Designing a minibinder against a putative restriction endonuclease domain-containing protein

The target is a bacterial putative restriction endonuclease domain-containing protein.

Target sequence: MEVTNINQLDLVNGLYTYADYFLWKIEERIELLKGKIFKMSPAPAIPHQRVSRKLSGELYNFFKGKTCELFAAPFDVVLPNAEGKEDSVVQPDLCVVCDPEKLADGKRCLGAPDLVVEILSAGNAQRDLSDKFCLYEEAGVAEYWIVRPSNKEVNIFVLDNGKYRGLAPIVEGGVITSVKFPTLRINTNDIF

Starting binder sequence: RDYREKSFEFQIYLYQLFLLSTIKAKEKFEKKEKKNPNKITDKQKKRYKFIKKEYKEEEKEYKEVLREYREYRRNRGRDDDRDRDRDRDRDRR

Predicted starting complex, target first:
């Protein structure tokens, strides 16, 4: 039976995979975190959209002509668990994928991107970011950026021996730099 | 450690990081105002008011997460104490 309404799914106890998710035909945007369904927030407000557009432009220009490729939501990233089960499906605001084999089926990124960027909307995103922090660390995402439009700041986490280390916050007027991409320079005034 | 404890620890860390960055932004404005008060624009004053409001809200949310974490820890402590009491009963002679 075709799934066309989110109420056909078990939002409390259900555990699902990408194989399930791919067949679904529902209107809602959802993510799977370790098999559990999470509904995505409504469309982002203008401040989020402005930062997303500007940061996407800066990253596009940096990666133009390089082997790494930038993607923006909606774009599925599938993060298998240690047993290879595809039970996590996320749509980061932005991600960078340097290994083309992860894009081979033309539909998704299978495996950890080299960079994931999450841009905060208004509200209580810290719990969602905490779950995603744990997921990205476990999956091997090399850098994780948390971008706060309201305070015009960026917090960067870099994977070091399987554990994230947080860098000094980049505040209004500062310059974003990357350990994974050492020549990357983005002035916060150009995205906020 | 289980998944929930790791998630609480990161939430606490993330709020500490946000509070630090908000204080740093607040202090940067206050130093600028003290040094050159005549050069502070209305836009900068509005930004400062927003930063102070954000700090208060972040502090409130941080205290709530700390309260939730203490409750989580207290429940784990009761489970540990219950297990210890069972072992003590078995060893009683």
């Amino acid at each position: 039976m075709e799934v066309t309404n989110i109420n056909q799914l078990d939002l409390v106890n259900g555990l699902y995979t990408y194989a399930d998710y791919f067949l679904w035909k529902i209107e809602e945007r959802i993510e799977l975190l370790k098999g559990k369904i999470f509904k995505m927030s409504p469309a982002p407000a203008i401040p989020h959209q402005r930062v997303s557009r500007k940061l996407s432009g800066e990253l596009y220009n940096f990666f133009k002509g390089k082997t790494c490729e930038l993607f923006a939501a909606p774009f599925d990233v599938v993060l298998p668990n240690a047993e290879g089960k595809e039970d996590s499906v996320v749509q980061p605001d932005l991600c960078v994928v340097c290994d083309p084999e992860k894009l081979a089926d033309g539909k998704r990124c299978l495996g950890a991107p080299d960079l994931v960027v999450e841009i905060l909307s208004a509200g209580n995103a810290q719990r969602d970011l905490s779950d995603k922090f744990c997921l990205y660390e476990e999956a091997g995402v090399a850098e994780y950026w948390i971008v706060r439009p309201s305070n015009k700041e960026v917090n960067i986490f870099v994977l070091d021996n399987g554990k994230y280390r947080g860098l000094a916050p980049i505040v209004e007027g500062g310059v974003i730099t990357s350990v994974k991409f050492p020549t990357l320079r983005i002035n916060t005034n150009d995205i906020f | 450690r289980d998944y929930r404890e790791k998630s609480f620890e990161f939430q606490i860390y993330l709020y500490q990081l946000f509070l630090l960055s908000t204080i740093k932004a607040k202090e940067k404005f206050e130093k600028k105002e003290k040094k050159n008060p005549n050069k502070i624009t209305d836009k900068q004053k509005k930004r400062y008011k927003f930063i102070k409001k954000e700090y208060k809200e972040e502090e409130k949310e941080y205290k709530e997460v700390l309260r939730e974490y203490r409750e989580y820890r207290r429940n784990r402590g009761r489970d540990d104490d219950r297990d210890r009491d069972r072992d003590r009963d078995r060893d009683r002679r």

All structures and binding changes described here are computed predictions, with none measured in the lab.

After p.Leu14Val, the binder is predicted to hold the target far more loosely than the starting design, our first reference. Leu14, on the binder's first helix, rests against target Ile146. Valine is also hydrophobic but shorter, so it may fail to reach that surface. The variant cannot be placed reliably on the target, so this remains an inference.

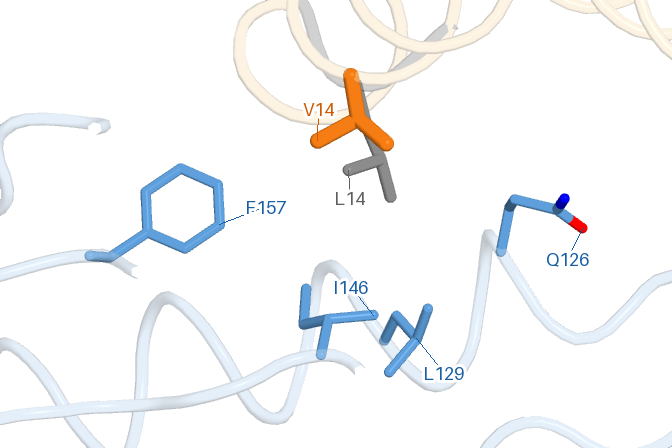
The p.Leu14Val site near target Gln126, Leu129, Ile146 and Phe157, with the old side chain gray, the new one orange and target residues blue. Only one of the repeated predictions is pictured each time, with dashes for its possible hydrogen bonds; the text goes by what most predictions agree on, which may be fewer bonds.

Adding p.Tyr3Asn to the binder should make binding weaker. Tyr3, near the start of the first helix, lies against target Asp131 and hydrogen-bonds to it. Asparagine can also form hydrogen bonds, but probably lacks the reach and broad surface of the ring. Its own contacts are uncertain.

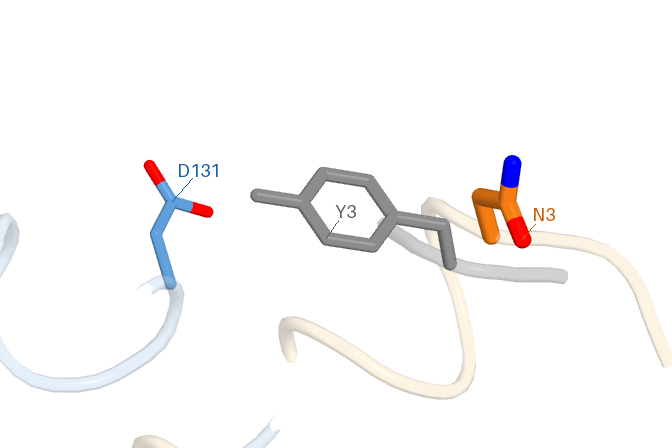
The p.Tyr3Asn site with target Asp131.

For p.Leu14Ala, the predicted effect on binding is strongly unfavorable. Alanine leaves only a methyl group where leucine meets target Ile146, and again no dependable complex emerges. Together with valine, this suggests that the site needs a nonpolar side chain of sufficient length.

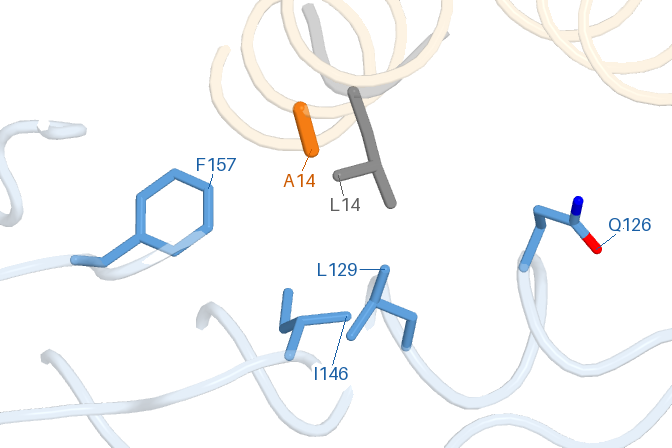
The p.Leu14Ala site with target Gln126, Leu129, Ile146 and Phe157.

Summary for p.Lys6Arg with p.Phe10Gln: a predicted setback. On the first helix, Lys6 touches target Cys134 and forms a salt bridge with Glu137, while Phe10 nestles among target Ser130, Phe133, Ile146 and Phe157. Arginine keeps the charge, whereas glutamine brings a polar amide to a largely hydrophobic patch. The latter seems the likelier cause, but the substitutions come together and the bound arrangement is uncertain.

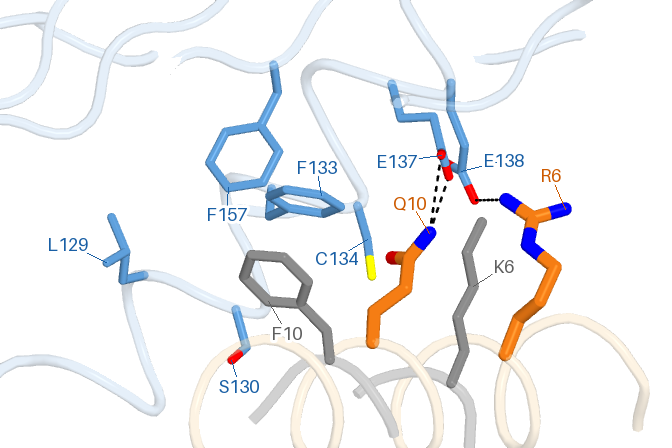
The p.Lys6Arg and p.Phe10Gln sites with target residues including Phe133, Cys134, Glu137 and Phe157.

The variant combining p.Tyr13Phe and p.Ser21Asn should bind the target less avidly than the reference. Further along the first helix, Tyr13 leans on target Phe157 and Ser21 hydrogen-bonds to target Glu153. One substitution removes a hydroxyl, and the other replaces a hydroxyl with a bulkier amide. Without a trustworthy model of the complex, we cannot say which matters.

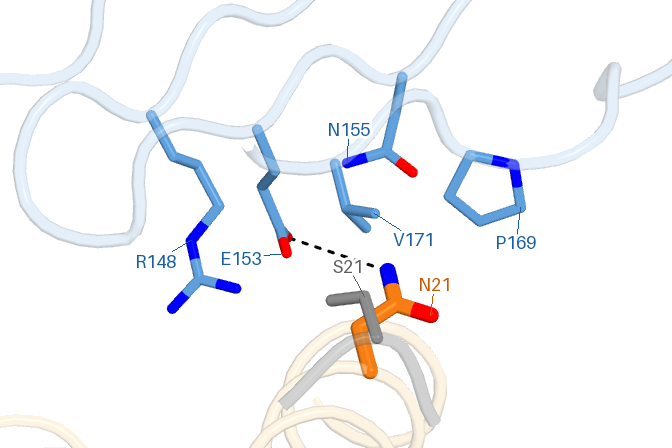
The p.Ser21Asn site with target Arg148, Glu153, Asn155, Pro169 and Val171.

From what the model says, p.Ser7Lys likely enhances binding. Ser7, on the first helix, only grazes target Ser130 and Asp131. The longer lysine lies along Ser130 and forms a salt bridge with Asp131, a charge match that plausibly explains the gain. Binder Phe10 also picks up target Leu129, while binder Gln11 loses target Arg127. This variant becomes the reference.

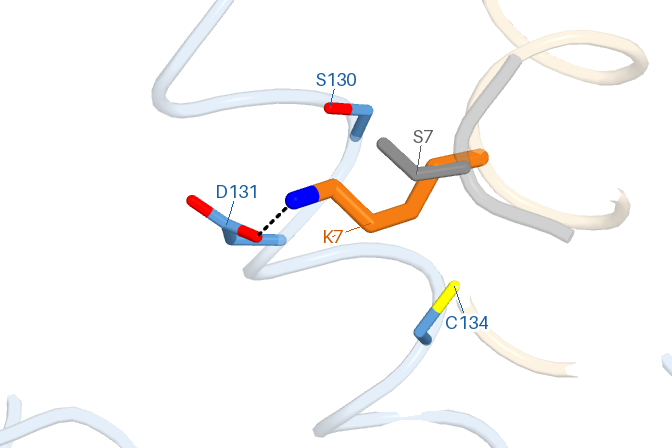
The p.Ser7Lys site with target Ser130, Asp131 and Cys134.

With p.Arg47Thr, the binder is expected to grip the target more loosely than the new reference. Arg47, on the second helix, hydrogen-bonds to the backbone of target Ser150, forms a salt bridge with Glu172 and lies against Lys152, despite their like charges. Threonine, short and neutral, keeps no stable contact.

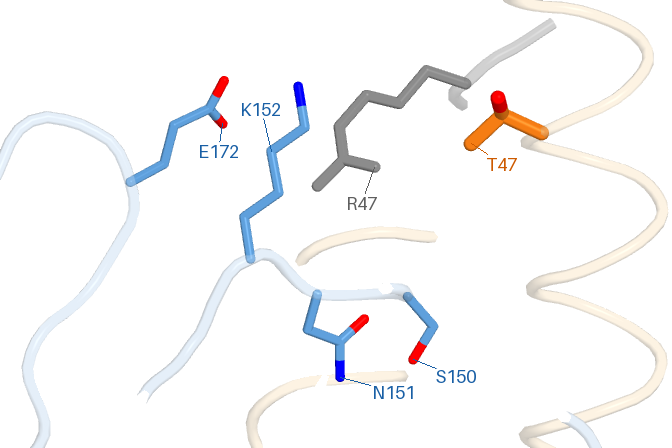
The p.Arg47Thr site with target Ser150, Asn151, Lys152 and Glu172.

Introducing p.Arg47Ser should also weaken binding. Serine likewise gives up the links to target Ser150, Lys152 and Glu172. Both variants remove any repulsion from Lys152, so arginine's favorable interactions appear to outweigh that cost.

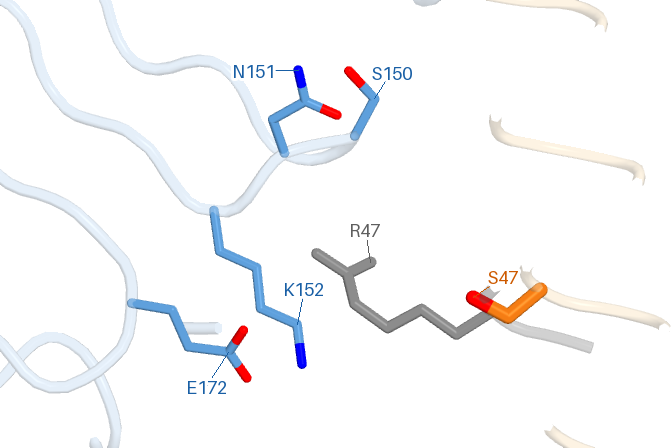
The p.Arg47Ser site with target Ser150, Asn151, Lys152 and Glu172.

When p.Asn36Asp is evaluated, the computed effect on binding is neutral. Position 36 lies in a binder loop, where neither residue makes lasting contact with the target, so the added negative charge presumably has nothing to act on. The reference keeps Asn36.

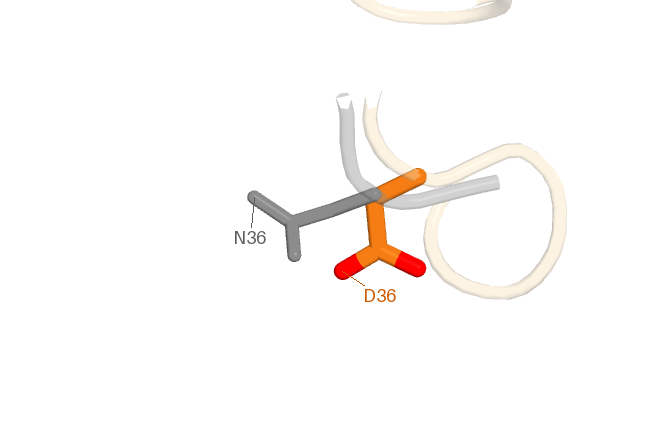
The p.Asn36Asp site, with no target residue close enough to be drawn.

Summary for p.Glu54Leu: a predicted improvement. Glu54, on the second helix, touches target Ser150 without forming a salt bridge. Leucine covers both Ser150 and Asn151, although binder Thr22 loses its hydrogen bond to Asn151. A nonpolar side chain may be easier to bury against this loop than an unpaired charge. Leu54 joins Lys7 in the reference.

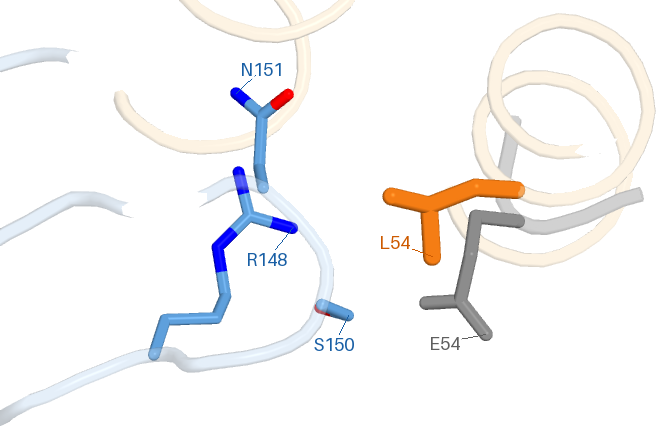
The p.Glu54Leu site with target Arg148, Ser150 and Asn151.

The variant carrying p.Thr22Ala and p.Arg47Asn should bind far less avidly than the reference. Thr22, on the first helix, now hydrogen-bonds to target Arg148, which alanine's side chain cannot do. Asparagine lacks the length and charge that link Arg47 to target Ser150 and Glu172. The two losses may add up, but the complex is uncertain and their shares cannot be separated.

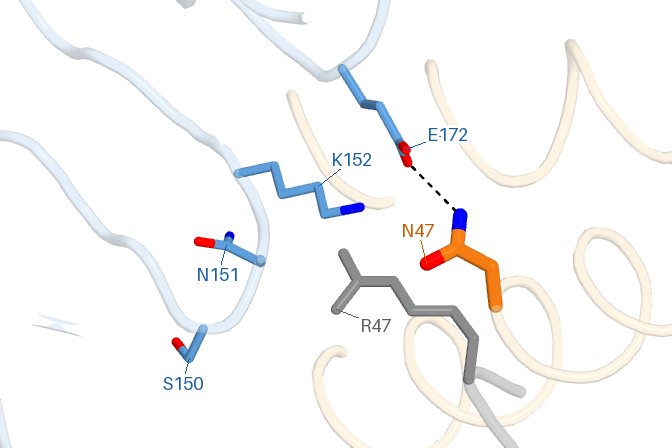
The p.Arg47Asn site with target Ser150, Asn151, Lys152 and Glu172.

According to the model, p.Phe50His likely has little effect on binding. Phe50, on the second helix, rests on target Ser150. Histidine preserves that contact and adds a hydrogen bond to the Ser150 backbone, perhaps offset by the cost of removing water from a more polar ring. Phe50 stays.

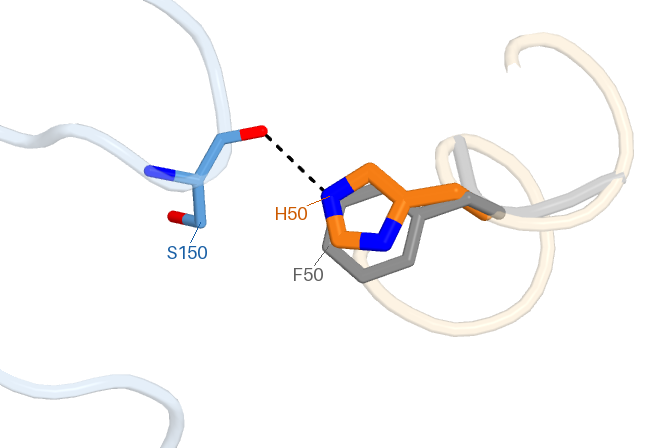
The p.Phe50His site with target Ser150.

After p.Tyr3Trp, the binder is predicted to hold the target more tightly than the reference does. At this stage Tyr3 contacts target Lys34 and Cys134. Tryptophan keeps both, spreads onto Asp131 and Leu135, and hydrogen-bonds to Glu138. Elsewhere, binder Lys6 settles against target Glu137, and binder Ser21 loses a hydrogen bond to target Asn151. Given the asparagine result, a broad aromatic surface seems to suit this site. Trp3 is carried forward.

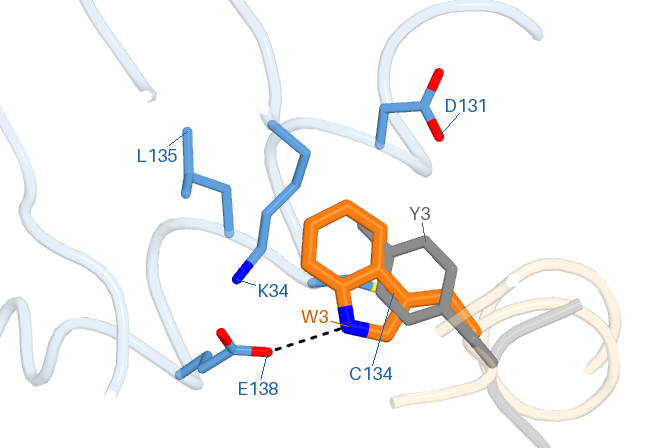
The p.Tyr3Trp site with target Lys34, Asp131, Cys134, Leu135 and Glu138.

Adding p.Tyr13Ile should leave binding about the same. Tyr13 lies against target Phe157 and Gly166, whereas isoleucine only brushes Phe157. Other residues may compensate: binder Leu17 reaches Phe157, and binder Leu20 and Ser21 reach target Pro169, although binder Gln11 and Leu54 lose contact with target Ser130 and Ser150, respectively. The reference retains Tyr13.

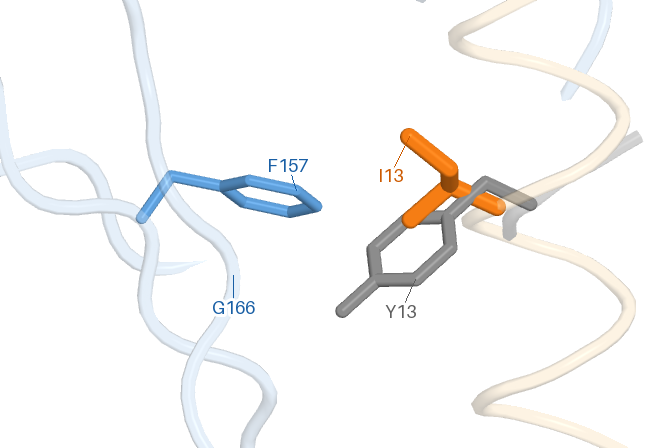
The p.Tyr13Ile site with target Phe157 and Gly166.

For p.Leu54Ser, the predicted effect is unfavorable. Serine trades leucine's packing against target Ser150 and Asn151 for a hydrogen bond to Asn151. Binder Phe50 gains contact with Asn151, but binder Thr22 loses its bond to target Arg148. Since leucine fares better than both glutamate and serine, nonpolar bulk appears more useful here than polarity.

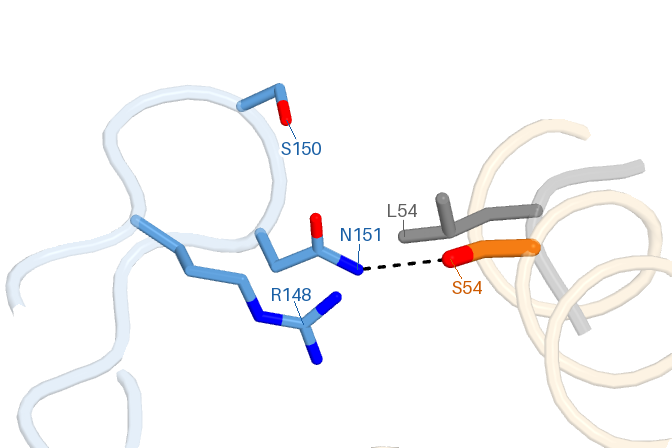
The p.Leu54Ser site with target Arg148, Ser150 and Asn151.

Summary for p.Ala25Leu with p.Arg86Phe: a predicted setback. Ala25, on the first helix, skims target Asn151, and leucine does little more, skimming Asn151 and Glu172. Position 86, on the second helix, stays clear of the target with either residue. Binder Arg47 loses its packing against target Lys152, as does Leu54 against target Ser150, but the contacts do not reveal which substitution is responsible.

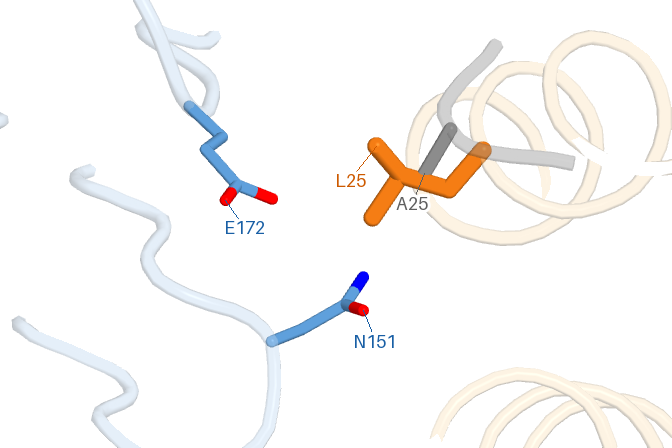
The p.Ala25Leu site with target Asn151 and Glu172.

The variant with p.Ser21Thr and p.Leu54Ile should bind the target more avidly than the reference. Ser21 hydrogen-bonds to target Glu153. Threonine keeps that bond, adds one to Arg148 and a backbone-mediated one to Asn151, and fits against Glu153, Pro169 and Val171, plausibly helped by its extra methyl group. Ile54 keeps leucine's contact with target Ser150 but loses Asn151, and binder Leu14 regains target Ile146. The richer contacts point toward Thr21, though neither substitution is tested alone. Both are kept.

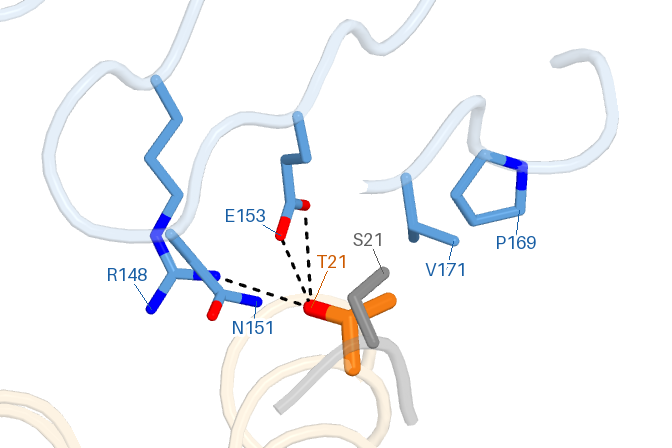
The p.Ser21Thr site with target Arg148, Asn151, Glu153, Pro169 and Val171.

This last variant is the best overall. It differs from the start by p.Tyr3Trp, p.Ser7Lys, p.Ser21Thr and p.Glu54Ile, has a confidently modelled interface, and is predicted to bind far better.

Final binder sequence: RDWREKKFEFQIYLYQLFLLTTIKAKEKFEKKEKKNPNKITDKQKKRYKFIKKIYKEEEKEYKEVLREYREYRRNRGRDDDRDRDRDRDRDRR

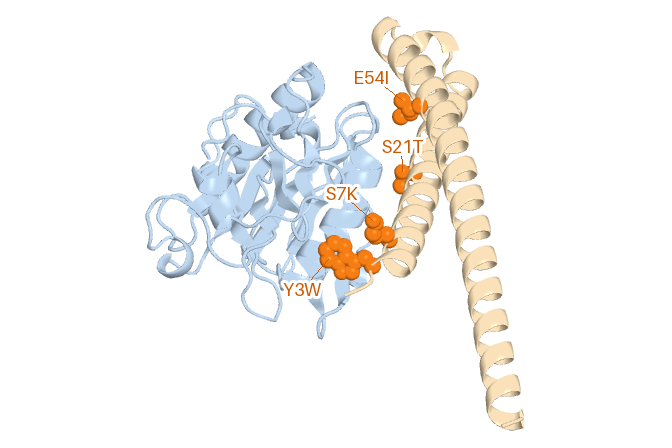
The final complex, with the target pale blue, the binder pale orange and side chains that differ from the start as orange spheres.

For this target, the predictions favor a binder whose first helix carries most of the interface. Position 3 suits a large aromatic residue spanning target Lys34, Cys134, Leu135 and Glu138. Positive side chains at 6 and 7 pair with target Glu137 and Asp131. Phe10 and Leu14 meet the hydrophobic patch around target Ile146, and hydroxyl-bearing threonines at 21 and 22 engage target Arg148, with Thr21 also reaching Glu153. On the second helix, the predictions favor arginine at 47, for target Ser150 and Glu172, and leucine or isoleucine at 54, against Ser150. Binder Glu58 and Glu68 form salt bridges with target Arg148 and Arg127, though neither is varied.

The main things to avoid are a shorter side chain at 14, a small polar one at 3 or 54, and a short neutral one at 47. Glutamine at 10 is also suspect, although it appears only in a pair. Positions 13, 36 and 50 tolerate the single substitutions tried, with no predicted gain.